# Editing a minibinder against a MaoC family dehydratase

Target, a MaoC family dehydratase from Escherichia albertii (possibly one domain of it): MTEAHIVAFAGITGDFFDVHMDDEFARQQGFPGRIAHGLLGLALTDGLKTRCTVRLRGIATLGWNWSFCEPLLPGDRISARICVVKKRPTKNSARGIVTFALQVINQQDVVIQQGETLLMMQY

Starting binder, 92 residues: SEEEKEVEKLKKKLYKEFAKMAKEKFGDGVEIEIGDSLTIRLKKPSEEAKKKFSELADELFKEQRKRMAKTGYNPMLMPLEDEDGDMKVLIN

Predicted structure:
Amino acid sequence: MTEAHIVAFAGITGDFFDVHMDDEFARQQGFPGRIAHGLLGLALTDGLKTRCTVRLRGIATLGWNWSFCEPLLPGDRISARICVVKKRPTKNSARGIVTFALQVINQQDVVIQQGETLLMMQY
Amino acid sequence: SEEEKEVEKLKKKLYKEFAKMAKEKFGDGVEIEIGDSLTIRLKKPSEEAKKKFSELADELFKEQRKRMAKTGYNPMLMPLEDEDGDMKVLIN
């Protein structure tokens, strides 16, 4: 994850808060420099989830319950531990509601973000 | 791109190495599928074997993250519950 990703995410979302854009301001807050948007980390992790669900097509995200534990920094490498914790059928047998639990882990084996998402999926 | 092709080559190489490690540790007790992901299934394990399998999965995930650190690839580990009492993990 790079500064270019942060700038691009700011451009997409309109979130240009100084902690994401201004290294000096971020240092004044006790960070090593600018930090990624928390939602950028969530978005990247949601993208990683699709590599394990290629046989199941996502229809709609129904919800997130998410914690931002540590900052995501430029130069950080992320990985995800992703677990299916529940599957619930719908009235349409071609569809189900899947609860994923996710942990975002940096290159130092620190969990920096974690939570759950509910996703309606087509079988 | 040439970079994406190199990542796929390294990923597939690691899957073969990881498959070998799983077979060495569990023998005929494991089933392995290599495709876009690496899937390892441990058949009806004892509680002790479940613990050892979880430790192996964590080791493989850490090794993939280490070996692919310079590529920009973001690995993932997905434990899968099997209805047959088996234990299953997907690595990508």

The site on the target combines helical residues L48, R51, C52 and R55, strand residues I78 through V84, K87 and I105, and loop residues R77 and D109. The binder meets it mainly with its second helix, the following loop and its third and fourth strands. Every structure and outcome here is computed, and nothing has been measured.

Each round edits the running best. Residues belong to the binder unless identified as the target's.

## Round 1

How does A69G+N74D+N92I compare with the starting design?

It is predicted to bind far worse, with no reliable placement on the target. In the starting design, the backbone of A69 in helix 2 hydrogen-bonds to target R77. Loop residue N74 touches target L48, I78 and R51, while N92 on strand 4 rests against target R51. A more flexible helix, a new charge or a lost amide could each be responsible.

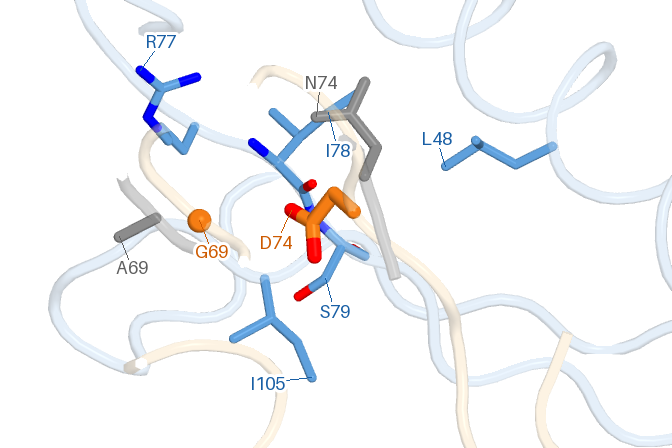
N74D and A69G overlaid on the earlier pose near target L48, R77 and I78, with old side chains gray, new ones orange and target residues blue. These views use one predicted model apiece and draw its polar contacts as dashes; the discussion ignores those that don't recur across predictions.

## Round 2

What does G72P+M76I+L80Y do?

This variant is predicted to bind better and becomes the running best. On strand 3, M76 lay against target R51, C52 and A80; I76 keeps the first two and trades the third for target L48 and I82. Its branched, nonpolar side chain plausibly suits this hydrophobic patch. Neither loop residue P72 nor strand residue Y80 makes a lasting contact, so any contribution from them is probably indirect. Nearby, N74 gains a hydrogen bond to the backbone of target I78, while K62 loses its salt bridge to target D109.

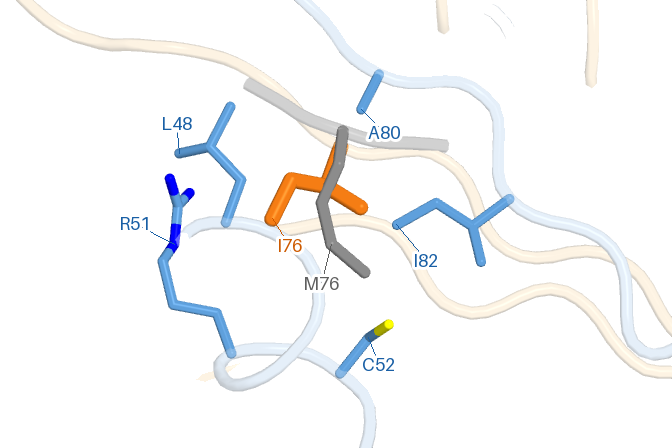
M76I among target L48, R51, C52, A80 and I82.

## Round 3

Where does D58G+F61G+M78L lead?

Predicted binding is far worse, and the pose becomes uncertain. In helix 2, D58 formed a salt bridge with target R81 and F61 covered target S79 and A80. Glycine supplies neither charge nor bulk and tends to destabilize helices, making these edits likelier culprits than the conservative swap on strand 3, where M78 touched target C52 and I82.

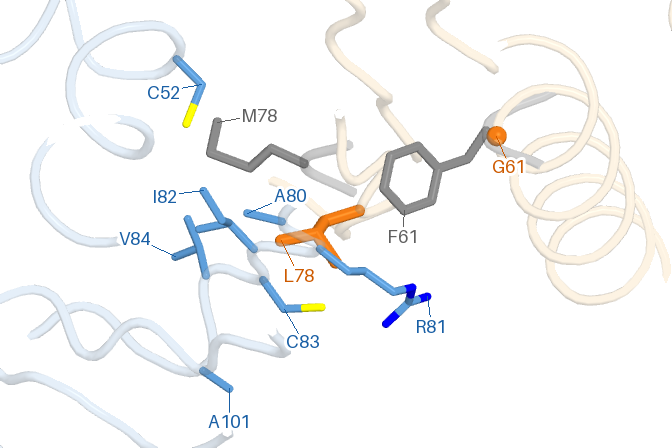
M78L and F61G overlaid on the earlier pose near target C52, A80 and I82.

## Round 4

How does the binder respond to L77G+N92V?

It is predicted to bind far worse and has no dependable pose. L77 paired strand 3 with target A80 and I82 through backbone hydrogen bonds, its side chain leaning on target R81. Glycine may loosen that pairing, while valine removes the polar side chain with which N92 hydrogen-bonded to target R51.

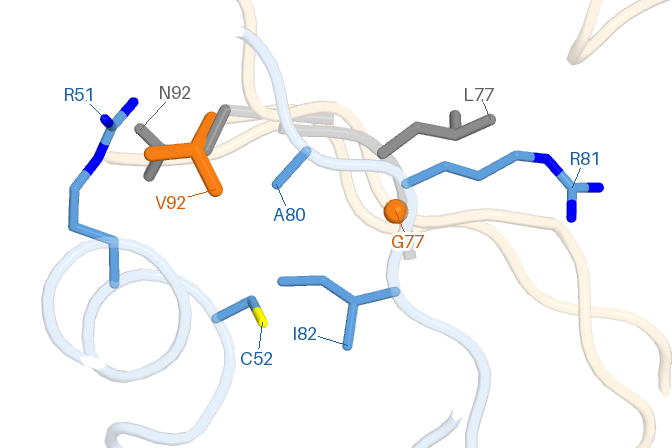
L77G and N92V overlaid on the earlier pose near target R51, A80, R81 and I82.

## Round 5

What follows from S37F+F61L+R65L?

The model expects far worse binding and cannot place the binder with confidence. S37, on strand 2, only grazed target R51. In helix 2, F61 loses the ring that covered target S79 and A80, and R65, which touched target S79, loses the charge that paired with target D109. Their individual effects cannot be separated.

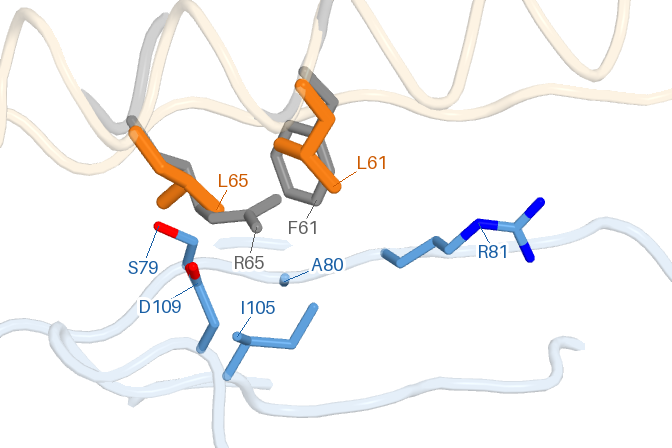
F61L and R65L overlaid on the earlier pose near target S79, A80 and D109.

## Round 6

What happens with I76L+L77F?

Binding is predicted to be far worse, with no trustworthy pose. On strand 3, I76 fitted among target L48, R51, C52 and I82, and L77 lay against target R81. Both replacements are hydrophobic, which suggests that shape matters here as well as polarity.

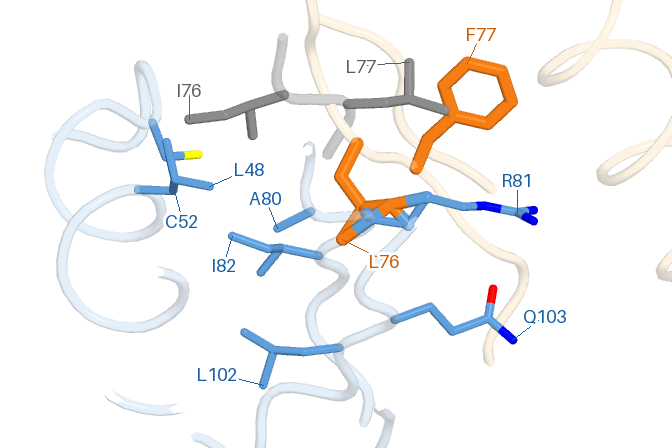
I76L and L77F near target L48, C52, R81 and I82.

## Round 7

How does F61M+I76M+M78A fare?

This design is predicted to bind far worse, and its position is unresolved. Flexible methionines replace the helix 2 ring over target S79 and A80 and the branched side chain at 76. Alanine shortens the residue that reached target C52 and I82. Together, the edits may leave the hydrophobic patch poorly filled.

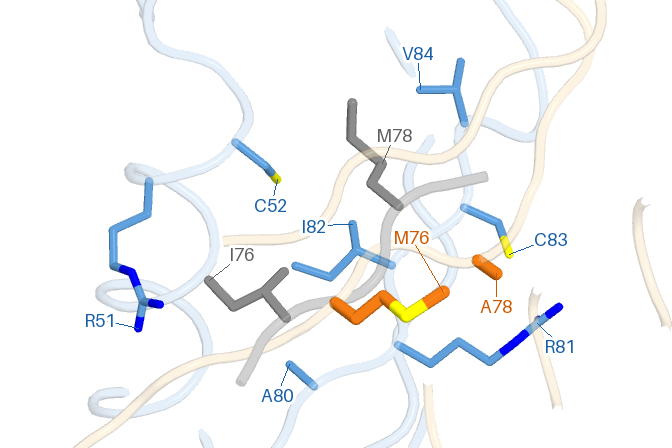
I76M and M78A overlaid on the earlier pose near target R51, C52 and I82.

## Round 8

What is the effect of D58R+F61M+L77V?

Far worse binding is predicted, without a settled pose. D58R puts a positive charge where an acid paired with target R81, so repulsion is plausible. The shorter V77 may also lose leucine's contact with that arginine, and M61 lacks the ring that covered target S79 and A80.

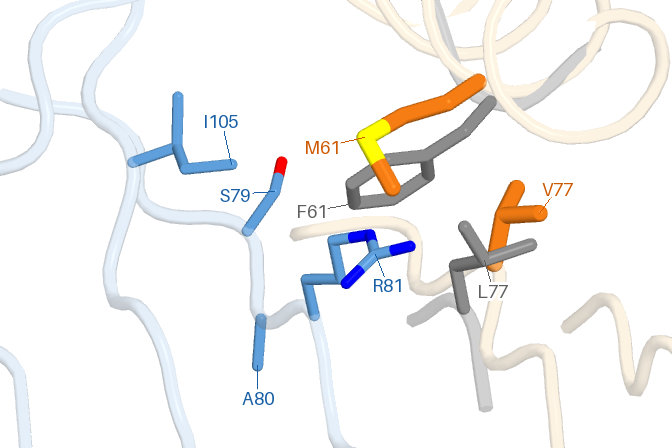
F61M and L77V overlaid on the earlier pose near target S79, A80 and R81.

## Round 9

How does F61R+R65H+Y73W compare with the running best?

It is predicted to bind far worse, and no convincing complex emerges. F61R introduces a charge where the ring met target S79 and A80. Histidine is shorter than R65 and mostly neutral, a poor substitute in the salt bridge to target D109. In the loop, Y73 both leaned on and hydrogen-bonded to target R51, and tryptophan lacks its hydroxyl. Any of these could matter.

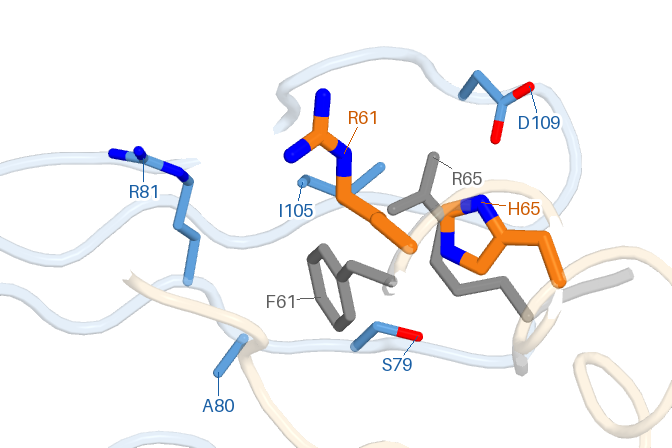
F61R and R65H overlaid on the earlier pose near target S79, A80 and D109.

## Round 10

What comes of F61L+I76M+L90F?

The prediction is for far worse binding, with the pose in doubt. I76 and strand 4's L90 both touched target C52, so a longer chain and a bulkier ring might crowd that spot. Helix 2 also loses its aromatic contact with target S79 and A80. Methionine at 76 was tolerated in the starting design, so it is unlikely to be the whole explanation.

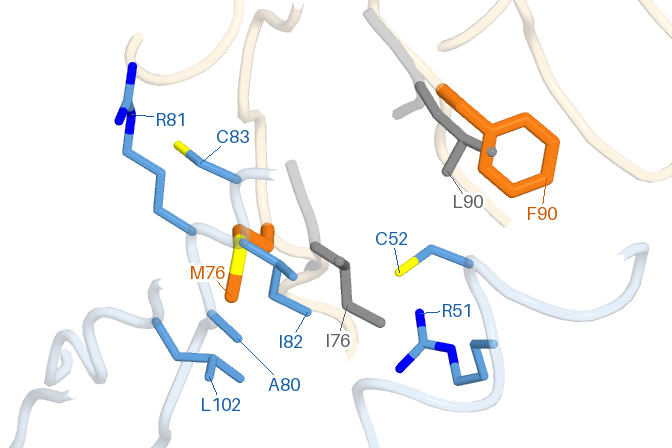
I76M and L90F overlaid on the earlier pose near target R51, C52 and I82.

## Round 11

What does Q64F+P79I change?

The variant is predicted to bind far better and takes over as the running best. On strand 3, P79 touched target C83, but proline has no backbone NH to donate. I79 keeps that contact and adds backbone hydrogen bonds with target I82 and V84, extending the strand pairing. This is the likeliest explanation, although the edit is not tested alone. Position 64, in helix 2, has no persistent target contact before or after, while neighboring R65 now reaches target I105.

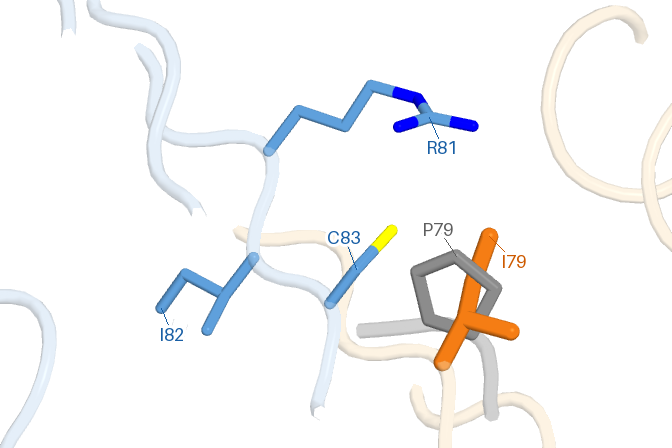
P79I beside target R81, I82 and C83.

## Round 12

What is the result of K62R+A69D+I76V?

Predicted binding is about the same, so the running best stays. In helix 2, R62 only brushes target D109, as K62 did, and D69 adds a salt bridge to target R77 while keeping the backbone hydrogen bond. V76 holds target L48, C52 and I82 but lets go of target R51, which N92 now leans on. The changes may cancel, or each may matter little.

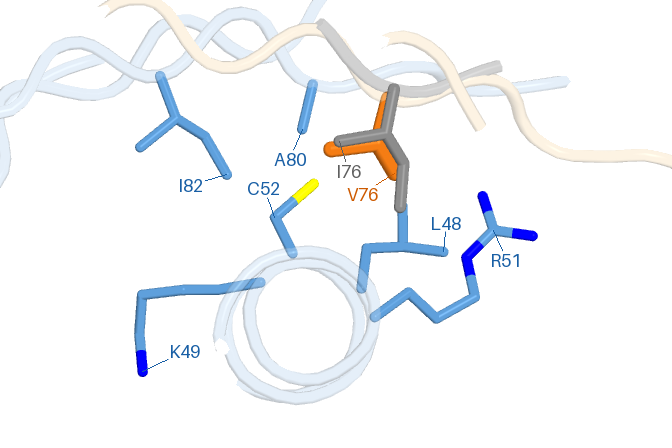
I76V near target L48, R51, C52 and I82.

## Round 13

How does M78L+D86N+K88V turn out?

It is predicted to bind better, making it the new running best. L78 touches target C52 and I82 just as methionine did, and positions 86 and 88 on strand 4 have no lasting target contact before or after. The contacts therefore do not explain the gain. A less flexible leucine or a strand-favoring valine might steady the binder. The result also suggests that M78L was not the main problem in round 3.

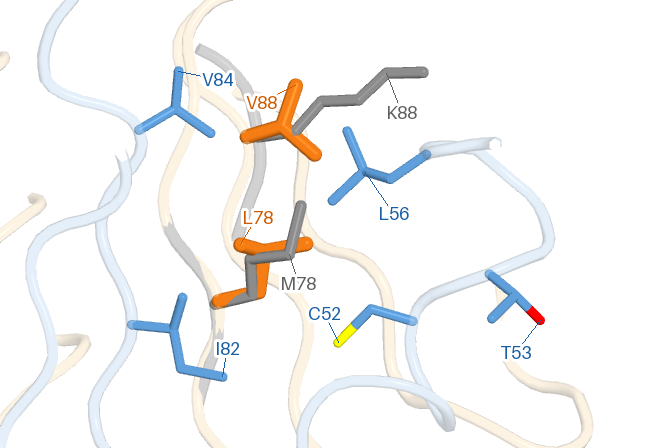
M78L and K88V near target C52, I82 and V84.

## Round 14

What does E33D+R65D do to the interface?

The design is predicted to bind worse. Shortening E33 on strand 1 breaks its salt bridge to target R55. D65 hydrogen-bonds to target S79 but gives up arginine's packing against target S79 and I105 and its salt bridge to target D109. A new hydrogen bond between Y73 and target R77 apparently cannot make up for these losses.

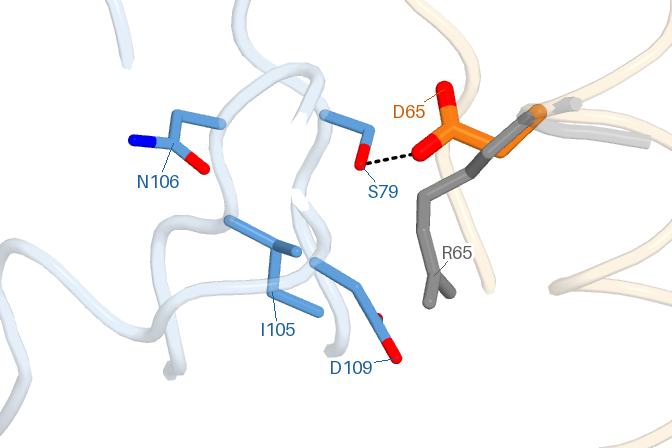
R65D near target S79, I105 and D109.

## Round 15

Where does F61M+N92Q leave the design?

It is predicted to bind about as well, and the running best is unchanged. F61 sat against target A80 and R81, whereas M61 only skims target S79 and A80. Q92 retains an amide and the hydrogen bonds to target R51. Elsewhere, S54 and K62 gain contacts with target R81 and D109, respectively, and E81 loses its hydrogen bond to target K87. The ring at 61 thus seems dispensable in this design, so its loss alone may not explain earlier setbacks.

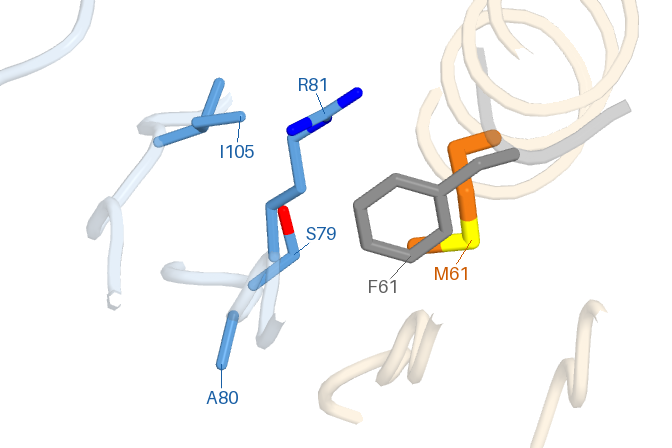
F61M near target S79, A80 and R81.

## Round 16

What happens under I76N+L77A+E81D?

The model predicts worse binding from these strand 3 edits. N76 still touches target L48 and C52 and hydrogen-bonds to the former's backbone, but it loses target R51 and puts a polar group in a hydrophobic patch. A77 preserves the strand pairing but no longer reaches the side of target R81. D81 keeps the backbone hydrogen bond to target K87, which points to the first two edits as the likelier causes.

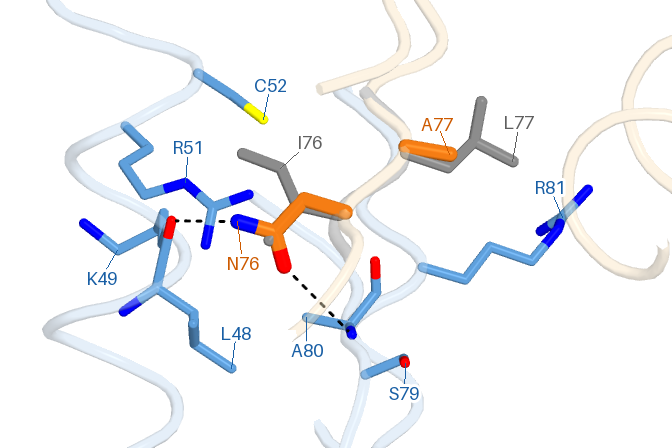
I76N and L77A near target L48, C52, A80 and R81.

## Round 17

How does K62F+R65Q+I76L perform?

This variant is predicted to bind worse. F62 rests against target D109, which K62 hardly reached, but offers no complementary charge. Q65 touches and hydrogen-bonds to target S79 while losing target I105 and the salt bridge to target D109. L76 trades target L48 for target I82, and N92 loses its hydrogen bonds to target R51. The lost polar interactions plausibly outweigh the new contacts.

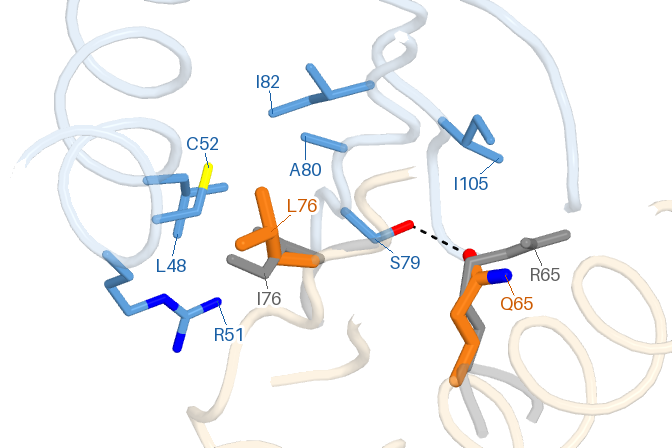
I76L and R65Q near target L48, C52, S79 and I105.

## Round 18

What does P75Q+L77Q bring?

Binding is predicted to be far worse, and the binder finds no secure pose. P75, in the loop entering strand 3, touched target S79 and made a backbone hydrogen bond with target A80. L77 continued that pairing and lay against target R81. Glutamines can still form backbone bonds, so the loss may reflect a floppier loop or weaker nonpolar packing.

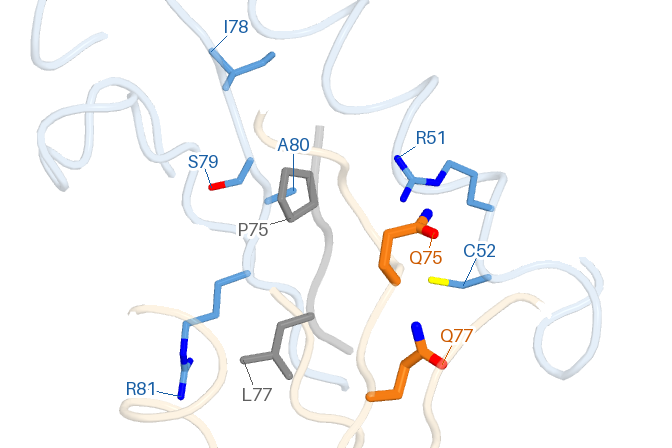
L77Q and P75Q overlaid on the earlier pose near target S79, A80 and R81.

## The overall best design

The best design comes from round 13 and carries Q64F+G72P+M76I+M78L+P79I+L80Y+D86N+K88V. It is predicted to bind far better than the start, with a confidently modelled interface.

Final sequence: SEEEKEVEKLKKKLYKEFAKMAKEKFGDGVEIEIGDSLTIRLKKPSEEAKKKFSELADELFKEFRKRMAKTPYNPILLIYEDEDGNMVVLIN

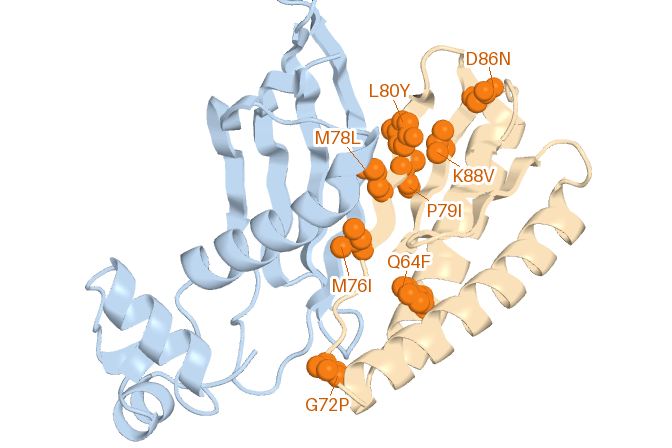
The whole final complex, with the target pale blue, the binder pale orange and side chains that differ from the start as orange spheres.

## What this target wants from a binder

Above all, the predictions favor extended strand pairing. The backbones of binder positions 75, 77 and 79 hydrogen-bond with target A80, I82 and V84. Position 79 appears to need a free backbone NH, as isoleucine provides, while P75 and L77 are best kept: every variant that changes either is predicted to bind worse.

Along that strand, the predictions favor compact hydrophobic side chains. I76 meets target L48, R51 and C52, with valine apparently tolerated, and L78 meets target C52 and I82.

Polar partners surround this core. E33, D58 and R65 form salt bridges with target R55, R81 and D109, respectively, and Y73, N74 and N92 hydrogen-bond to target R51. Glutamine appears acceptable at 92, as does methionine in place of F61 once the strand pairing is extended.

The predictions argue against glycine at interface positions, reversed charges at 58 or 65, any tested replacement of R65, leucine or asparagine at 76, and nonpolar residues at 92. Because every round combines edits, these preferences are inferences, and no single edit's effect is established.